Side-chain recognition between a minibinder and a Leeuwenhoekiella nucleoid-associated protein

The target is the nucleoid-associated protein DSM04_102341 from Leeuwenhoekiella, and the starting design is a minibinder of 70 residues.

Target sequence: MFGDMMGMMGKIKEAQQKAEDTKNRLETVYIDEKSSDDLLNITVSVAGAIKKIDIKDELLEDKEQLEDYLILTLNKALSRAKASYDQELAALAKEGMPDIPGLDMFK

Starting design: SMTPLEQLEALLAMYEREYEQAEEDGDEEAAEEARELVESTEYGIVYFKAHVKLLSGEITLEEFMEEIEN

Predicted complex (target, then binder):
């Protein structure tokens, strides 16, 4: 009983440390997302920070168009970043799971 | 490829189908074995979901322990 609890707490602590390390590493992993006409380029980190917004002069001529481009391109970039971040955490969460009969057949 | 949660849910569906078949067949031993596999897999899903929330910082360790208690 006591050994099981200490072993489980140790594995959880290791996973939390790995998750922290992963978050820090992902602050420097980048995703670029462009509008289809290349007038807007957005760079975000996988950790979810917006790093760069590159707007071509042509897009500056129409405020509503720029706003629409920003909404579309930012949401797509942040969605890709979140999917990648969630995938990394899911892998860590799986490492700490109890054995489930049959789970390895999905490999 | 399947995410870890998708793998667990597919496994659960497979064991639930085995349980249903064993019940239809009147095979009490197979039904009990399948039921145990369903319960084990259901717990694995609860654990995995709670663990993701803990690692993302959504819940505390105390909240995690409460979620996996059952």
């Amino acid at each position: 009983m006591f050994g099981d609890m200490m072993g489980m707490m140790g594995k959880i602590k290791e996973a939390q440390q790995k998750a922290e390390d992963t978050k820090n590493r992902l602050e420097t992993v980048y995703i670029d997302e462009k509008s289809s006409d290349d007038l807007l380029n957005i760079t975000v980190s996988v950790a979810g920070a917006i790093k760069k917004i590159d707007i071509k002069d042509e897009l500056l001529e129409d405020k509503e168009q720029l706003e629409d481009y920003l909404i579309l391109t930012l949401n797509k970039a942040l969605s890709r970043a979140k999917a990648s971040y969630d995938q990394e955490l899911a892998a860590l969460a799986k490492e700490g799971m109890p054995d489930i009969p049959g789970l390895d057949m999905f490999k | 490829s399947m995410t870890p949660l998708e793998q667990l849910e597919a496994l659960l569906a497979m064991y639930e189908r085995e349980y249903e078949q064993a019940e239809e067949d009147g095979d009490e031993e197979a039904a009990e074995e399948a039921r145990e596999l369903v319960e084990s897999t259901e717990y694995g899903i609860v654990y995995f979901k709670a663990h993701v929330k803990l690692l993302s910082g959504e819940i505390t360790l105390e909240e995690f322990m409460e979620e996996i208690e059952n």

The structures and effects on binding described here are computed predictions, presumably reasonable but never measured.

The binder meets the target with three helices. Helix 1 lies mainly against the target's C-terminal stretch, around P101 to F106. Helix 2 spans two helical segments of the target, one bearing A15, Q16 and A19 and the other A90 to G96, and reaches the loop residues M97 and P98. Helix 3 covers target M8, M9 and I12. Each design below is made from the parent, meaning the best design so far, and all substitutions are in the binder.

1. F48Y and L55Y place two tyrosines on helix 2. In the parent, F48 rests against target A90, A93, K94 and M97, and L55 sits among target A15, Q16, A19, L92 and A93. The pair is predicted to weaken binding greatly and is not kept. No reliable bound arrangement emerges. These largely nonpolar sites may lack room for extra bulk or a hydroxyl, though either substitution could be responsible.

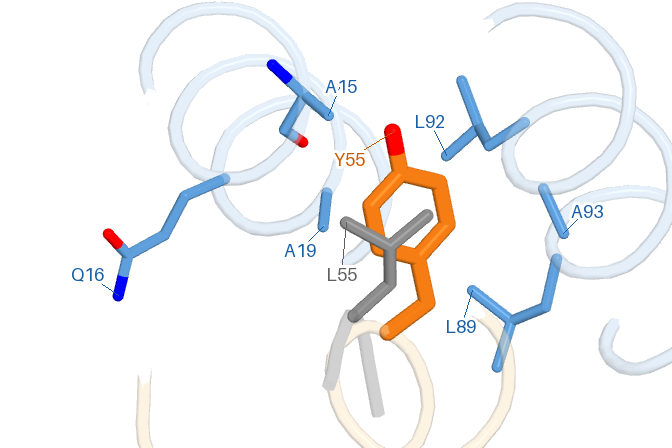
L55Y among target A15, Q16, A19, L89, L92 and A93, with the old side chain gray, the new one orange and target residues blue. Here and below, any dashes link polar atoms that lie close in one sampled model; the description keeps to bonds found in a majority of the models.

2. Y47T replaces a helix 2 tyrosine that hydrogen-bonds to the backbone of target G96 and lies against target M97 and P98. The design is expected to be a weaker binder, and the parent stays. Threonine only grazes target M8 and P98, probably because it is too short to cover the surface that the ring reaches.

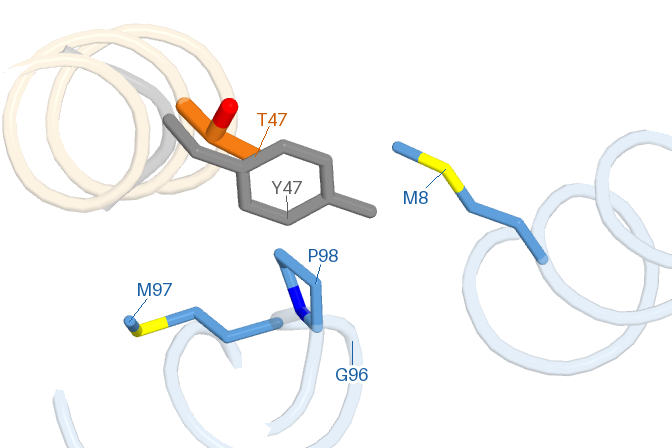
Y47T beside target M8, G96, M97 and P98.

3. S56T adds a methyl group to a helix 2 serine in faint contact with target L89. Predicted binding is essentially unchanged, and the substitution is not adopted. Threonine merely brushes target K23 and L89. Although a few contacts shift elsewhere, the position seems too peripheral to matter much.

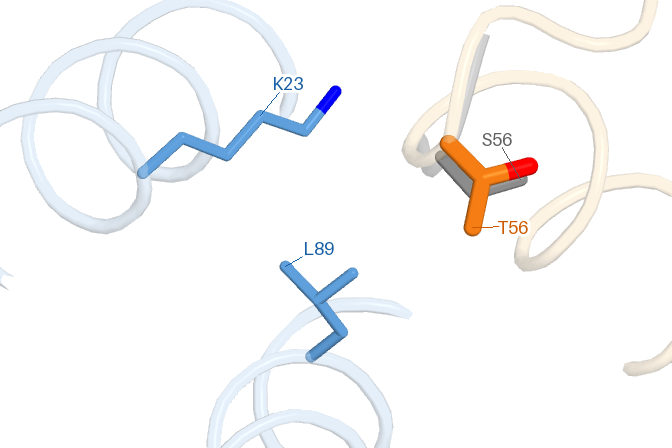
S56T with target K23 and L89.

4. L54I exchanges a helix 2 leucine, which leans on target Q16, for its isomer. This is predicted to weaken binding sharply, so leucine remains. The binder cannot be placed with confidence, leaving no contacts to explain the result. Isoleucine branches at the beta carbon, next to the backbone, and may fit poorly at this point in the helix.

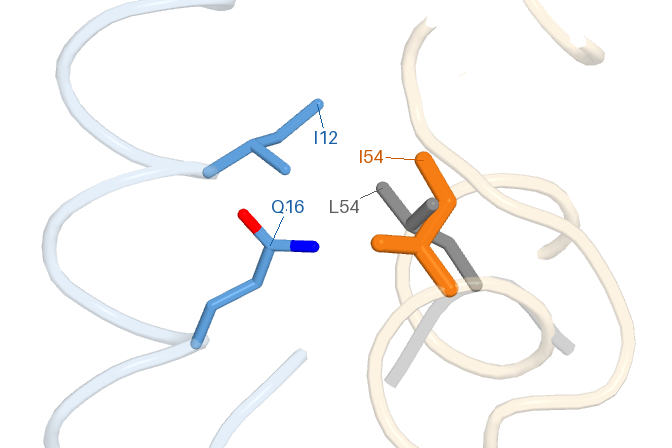
L54I near target I12 and Q16.

5. F64L replaces the helix 3 ring that covers target I12. Weaker binding is expected, and the parent is retained. Leucine scarcely reaches target I12, which suggests that this position needs size as well as nonpolar character.

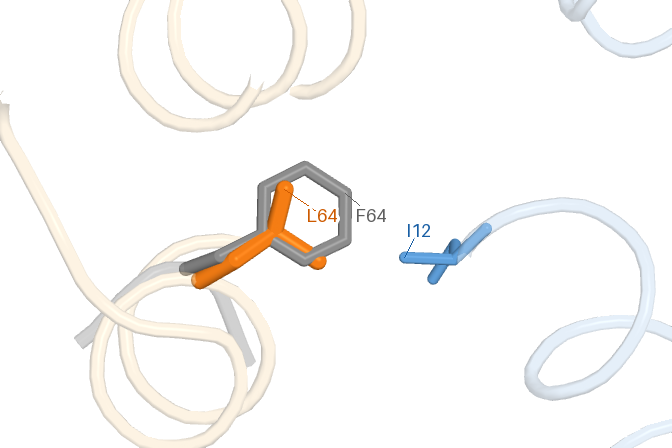
F64L opposite target I12.

6. S40D and L54M both alter helix 2, where S40 skims target I100 and P101 and L54 contacts target Q16. The design is predicted to bind about as well as the parent, which stays. Aspartate grazes target I100, while methionine reaches both I12 and Q16 of the target. Gains and losses may cancel: binder Y43 now meets target P98, for example, but binder Q7 loses its hydrogen bond to target K94.

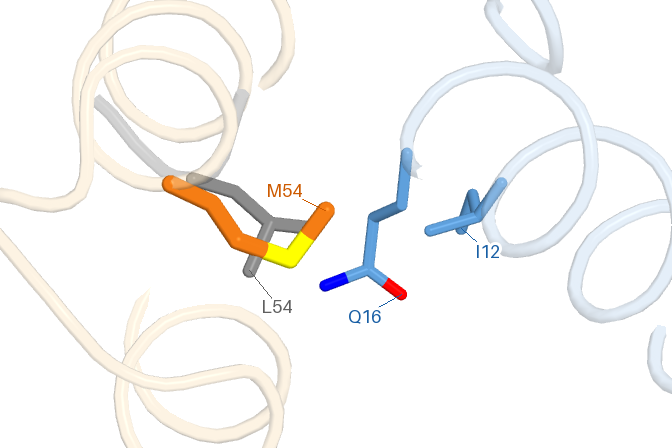
L54M with target I12 and Q16.

7. Y43F and F48S change two aromatic residues of helix 2. Y43 lightly touches target P98, and F48 lies across target A90, A93, K94 and M97. A much weaker binder is expected, and neither substitution is kept. The complex has no dependable predicted structure. Losing the broad nonpolar face of F48 is the likelier cause, although the two changes are not separated here.

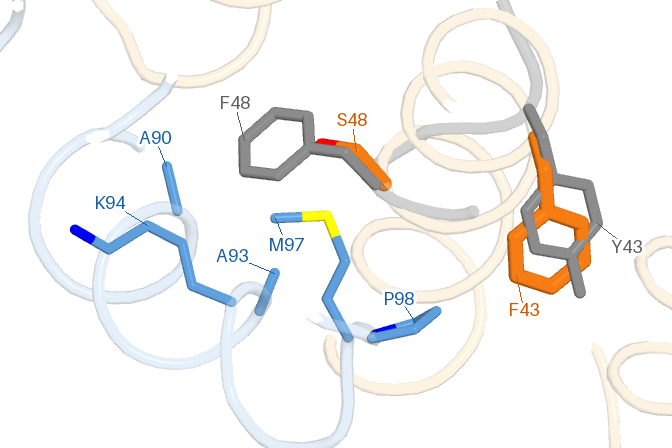
F48S and Y43F with target A90, A93, K94, M97 and P98.

8. G44V gives a side chain to a helix 2 glycine that hardly contacts target M97 and I100. The substitution is predicted to strengthen binding, and this design becomes the parent. Valine settles against target M97 and P98, plausibly filling an empty space beside this nonpolar loop. Binder L11 and T41 also gain contact with target I100, while binder Q7 trades its hydrogen bond to target K94 for contact with target K107.

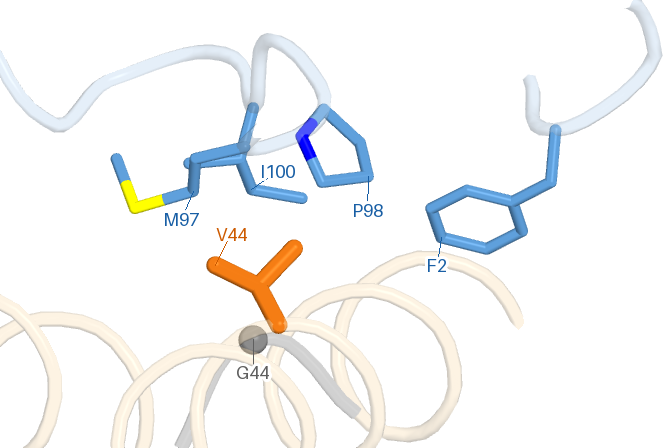
G44V beside target F2, M97, P98 and I100.

9. Q7V and L55S affect helices 1 and 2. Q7 lies against target F106 and K107. L55 occupies the site formed by target A15, Q16, A19, L92 and A93, and its backbone hydrogen-bonds to target K23. Together the substitutions are predicted to weaken binding severely, and both are dropped. No trustworthy placement is found. Serine probably leaves the leucine's site unfilled, but the valine could also contribute.

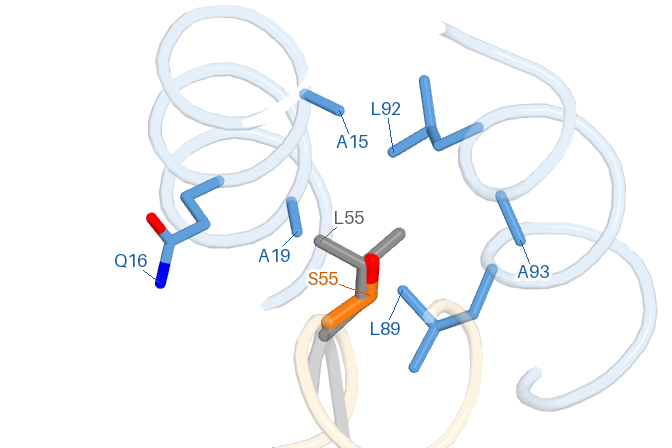
L55S laid onto the parent's pose, with target A15, Q16, A19, L89, L92 and A93.

10. L55S alone removes the same leucine from between the target's two helical segments. This design is also expected to be a far weaker binder and is set aside. Again the bound arrangement is uncertain. The serine is thus sufficient for a large predicted loss, and with the earlier tyrosine design it suggests a site suited to a medium-sized nonpolar side chain.

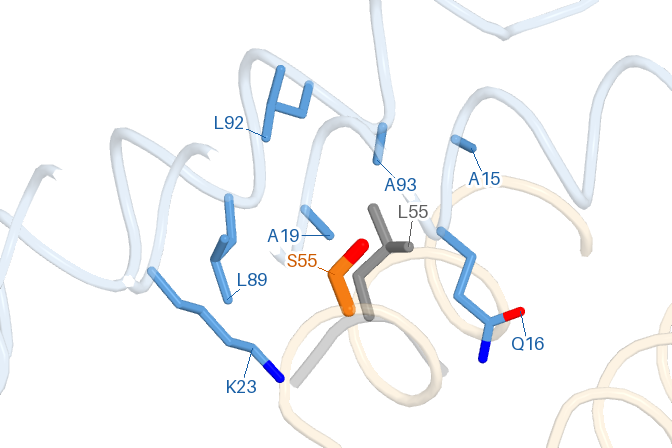
L55S with target A15, Q16, A19, K23, L89, L92 and A93.

11. L54Y and S56A replace the leucine on target Q16 and the serine that brushes target K23 and L89. The prediction shows no appreciable change in binding, so the parent stands. Tyrosine contacts target I12 and Q16, alanine stays at the margin, and binder F48 gains contact with target M97. As with methionine, position 54 appears to accept a longer side chain without benefiting from it.

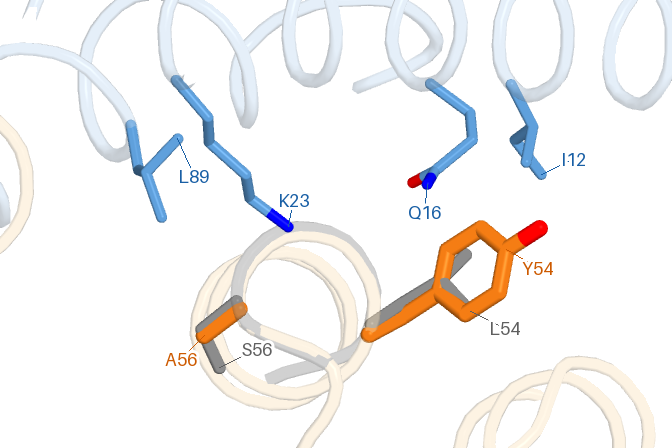
L54Y and S56A near target I12, Q16, K23 and L89.

12. Y43F and H51I remove polar groups from helix 2. In this parent Y43 rests on target P98, while H51 contacts target A93 and E95 and hydrogen-bonds to the backbone of both. The pair is predicted to weaken binding markedly and is not carried forward. Phenylalanine only skims target M8 and P98, and isoleucine meets target I12 and A93. Nearby, binder Y47 loses its hydrogen bond to target E95, and binder F48 leaves target A90. A beta-branched residue at 51 may unsettle these neighbours, but its effect cannot be separated from that of Y43F.

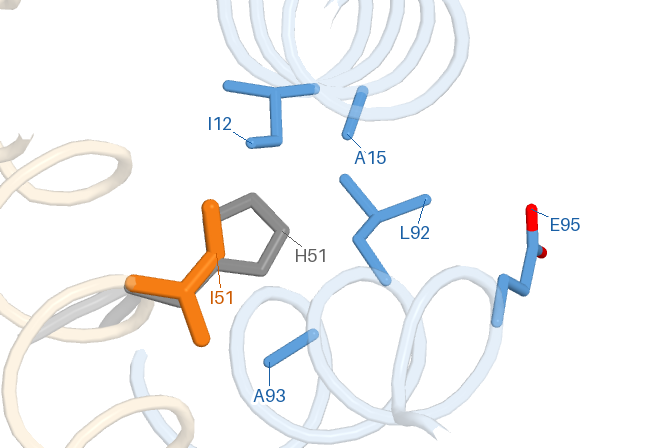
H51I among target I12, A15, L92, A93 and E95.

13. Y47F and H51L lie one helical turn apart. Y47 covers target G96, M97 and P98 and hydrogen-bonds to the backbone of target E95, while H51 bonds to the backbone of target A93 and E95. The design is expected to be a much stronger binder and becomes the parent, retaining G44V. Phenylalanine keeps target M97 and P98 and adds target F2, M8 and I12, while leucine lies on target A93 and G96. Binder Q7 also regains its hydrogen bond to target K94. Burying polar groups costs their bonds to water, so wider nonpolar packing may be worth more here than the lost hydrogen bonds. The credit belongs to the pair, since neither is tried alone.

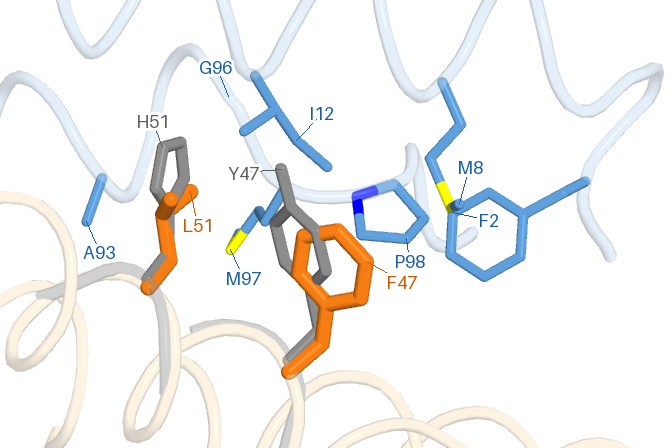
Y47F and H51L with target F2, M8, I12, A93, G96, M97 and P98.

14. F48A cuts the ring that spans target A90, A93, K94 and M97 down to a methyl group. Binding is predicted to weaken greatly, and phenylalanine stays. Of those partners, alanine retains only M97. This single substitution supports the inference that the ring anchors the binder on the target helix.

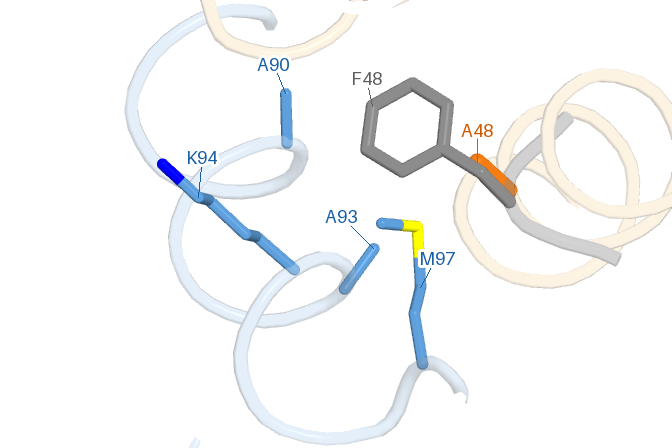
F48A facing target A90, A93, K94 and M97.

15. P4Q and L54H replace a helix 1 proline that sits on target A90 and K94 and the leucine beside target Q16. The result is expected to be a far weaker binder, and the parent is kept. Glutamine holds target K94 but loses A90, and binder Q7 no longer hydrogen-bonds to target K94. Histidine adds a hydrogen bond to target Q16. Proline's compact fit at the start of the helix may be what is missing, although a polar residue at 54 could also carry a cost.

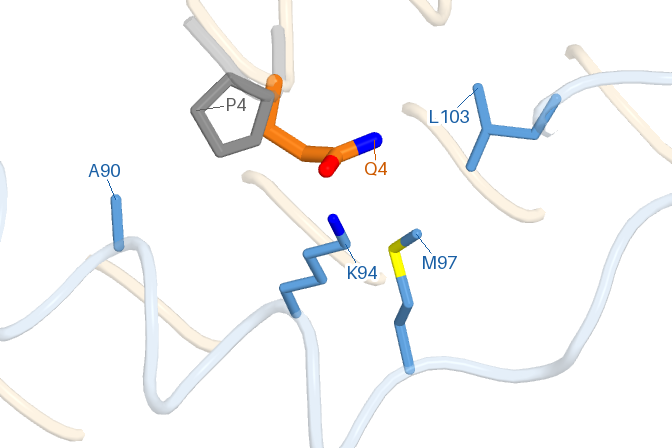
P4Q near target A90, K94, M97 and L103.

16. G57P and I68P introduce prolines at a loop glycine that just reaches target K23 and at a helix 3 isoleucine resting on target M8. They are predicted to weaken binding severely and are discarded. The binder has no reliable position on the target. Proline cannot donate a helical hydrogen bond or adopt many of glycine's conformations, so either change might distort the fold.

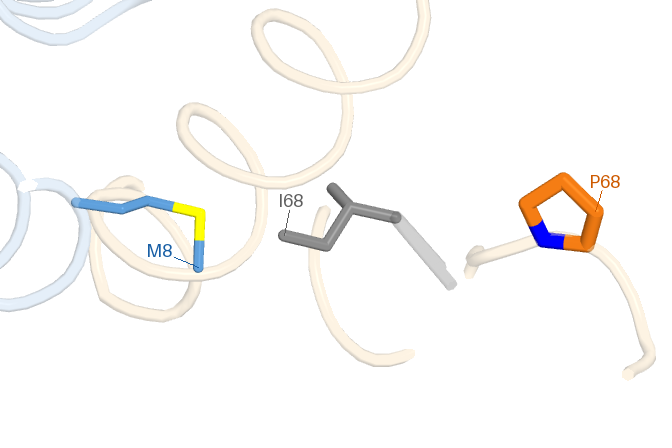
I68P laid onto the parent's pose, beside target M8.

17. M2L and Q7I alter two residues near the binder's N terminus. Both contact target F106, and Q7 also hydrogen-bonds to target K94. A weaker binder is expected, so the parent remains. Leucine makes no lasting target contact, while isoleucine keeps target F106 but cannot form the side-chain hydrogen bond. Binder L8 shifts from target M97 and L103 to F106, suggesting that the pair seats helix 1 less favorably.

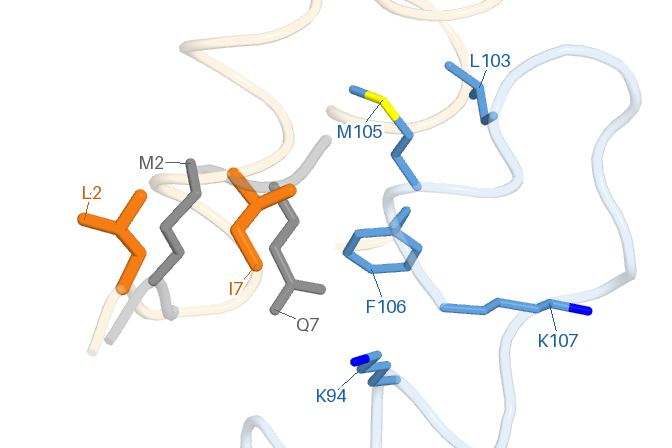
Q7I and M2L with target K94, L103, M105, F106 and K107.

18. A10G and V52I shorten a helix 1 alanine on target F106 and lengthen a helix 2 valine that grazes target A90 and A93. The combination is predicted to weaken binding and is not adopted. Isoleucine now contacts both target alanines, but glycine hardly touches target F106, and binder M14 loses that residue too. These losses, perhaps with glycine's tendency to loosen a helix, may outweigh the new packing, though neither substitution is isolated.

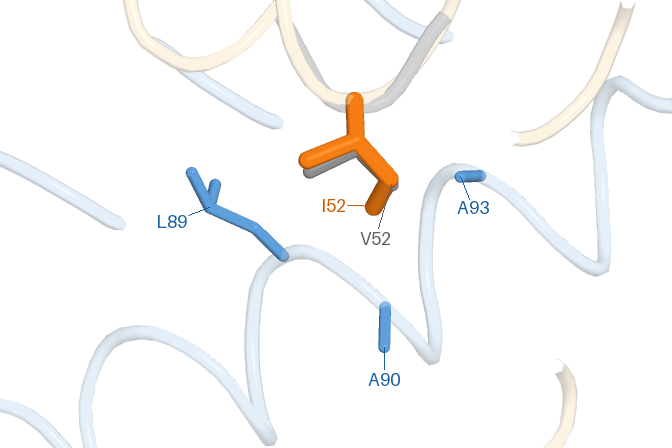
V52I beside target L89, A90 and A93.

The best design overall is design 13, which carries G44V, Y47F and H51L. It is expected to be a much stronger binder than the starting design, and its interface is predicted with confidence.

Final design: SMTPLEQLEALLAMYEREYEQAEEDGDEEAAEEARELVESTEYVIVFFKALVKLLSGEITLEEFMEEIEN

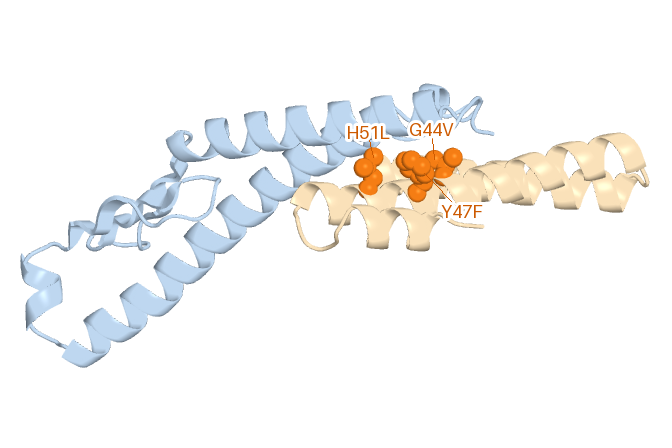
The final complex, with the target pale blue, the binder pale orange and the side chains from G44V, Y47F and H51L as orange spheres.

The predictions favor a binder whose helix 2 offers this target a continuous, closely fitted nonpolar face. Valine suits binder position 44, against target M97 and P98. Phenylalanine at 47 and leucine at 51 are favored together, with the ring linking that same loop to target F2, M8 and I12. Single substitutions point to phenylalanine at 48, across target A90 to M97, and leucine at 55, between the target's helical segments, as major anchors. Position 54 suits leucine and appears to tolerate methionine or tyrosine, while position 56 accepts the small residues tried.

On the flanks, the predictions favor an aromatic ring at binder position 64 over target I12. Paired substitutions give less direct support for keeping binder M2, P4, Q7 and A10, which between them meet target A90, K94 and F106. The changes to avoid are smaller side chains in place of the rings at 47, 48 and 64 or the leucine at 55, and isoleucine at 54. Designs with isoleucine at 51, tyrosines at 48 and 55, or prolines at 57 and 68 are also disfavored. At the centre of this interface, predicted binding seems to depend more on the shape and reach of nonpolar side chains than on hydrogen bonds.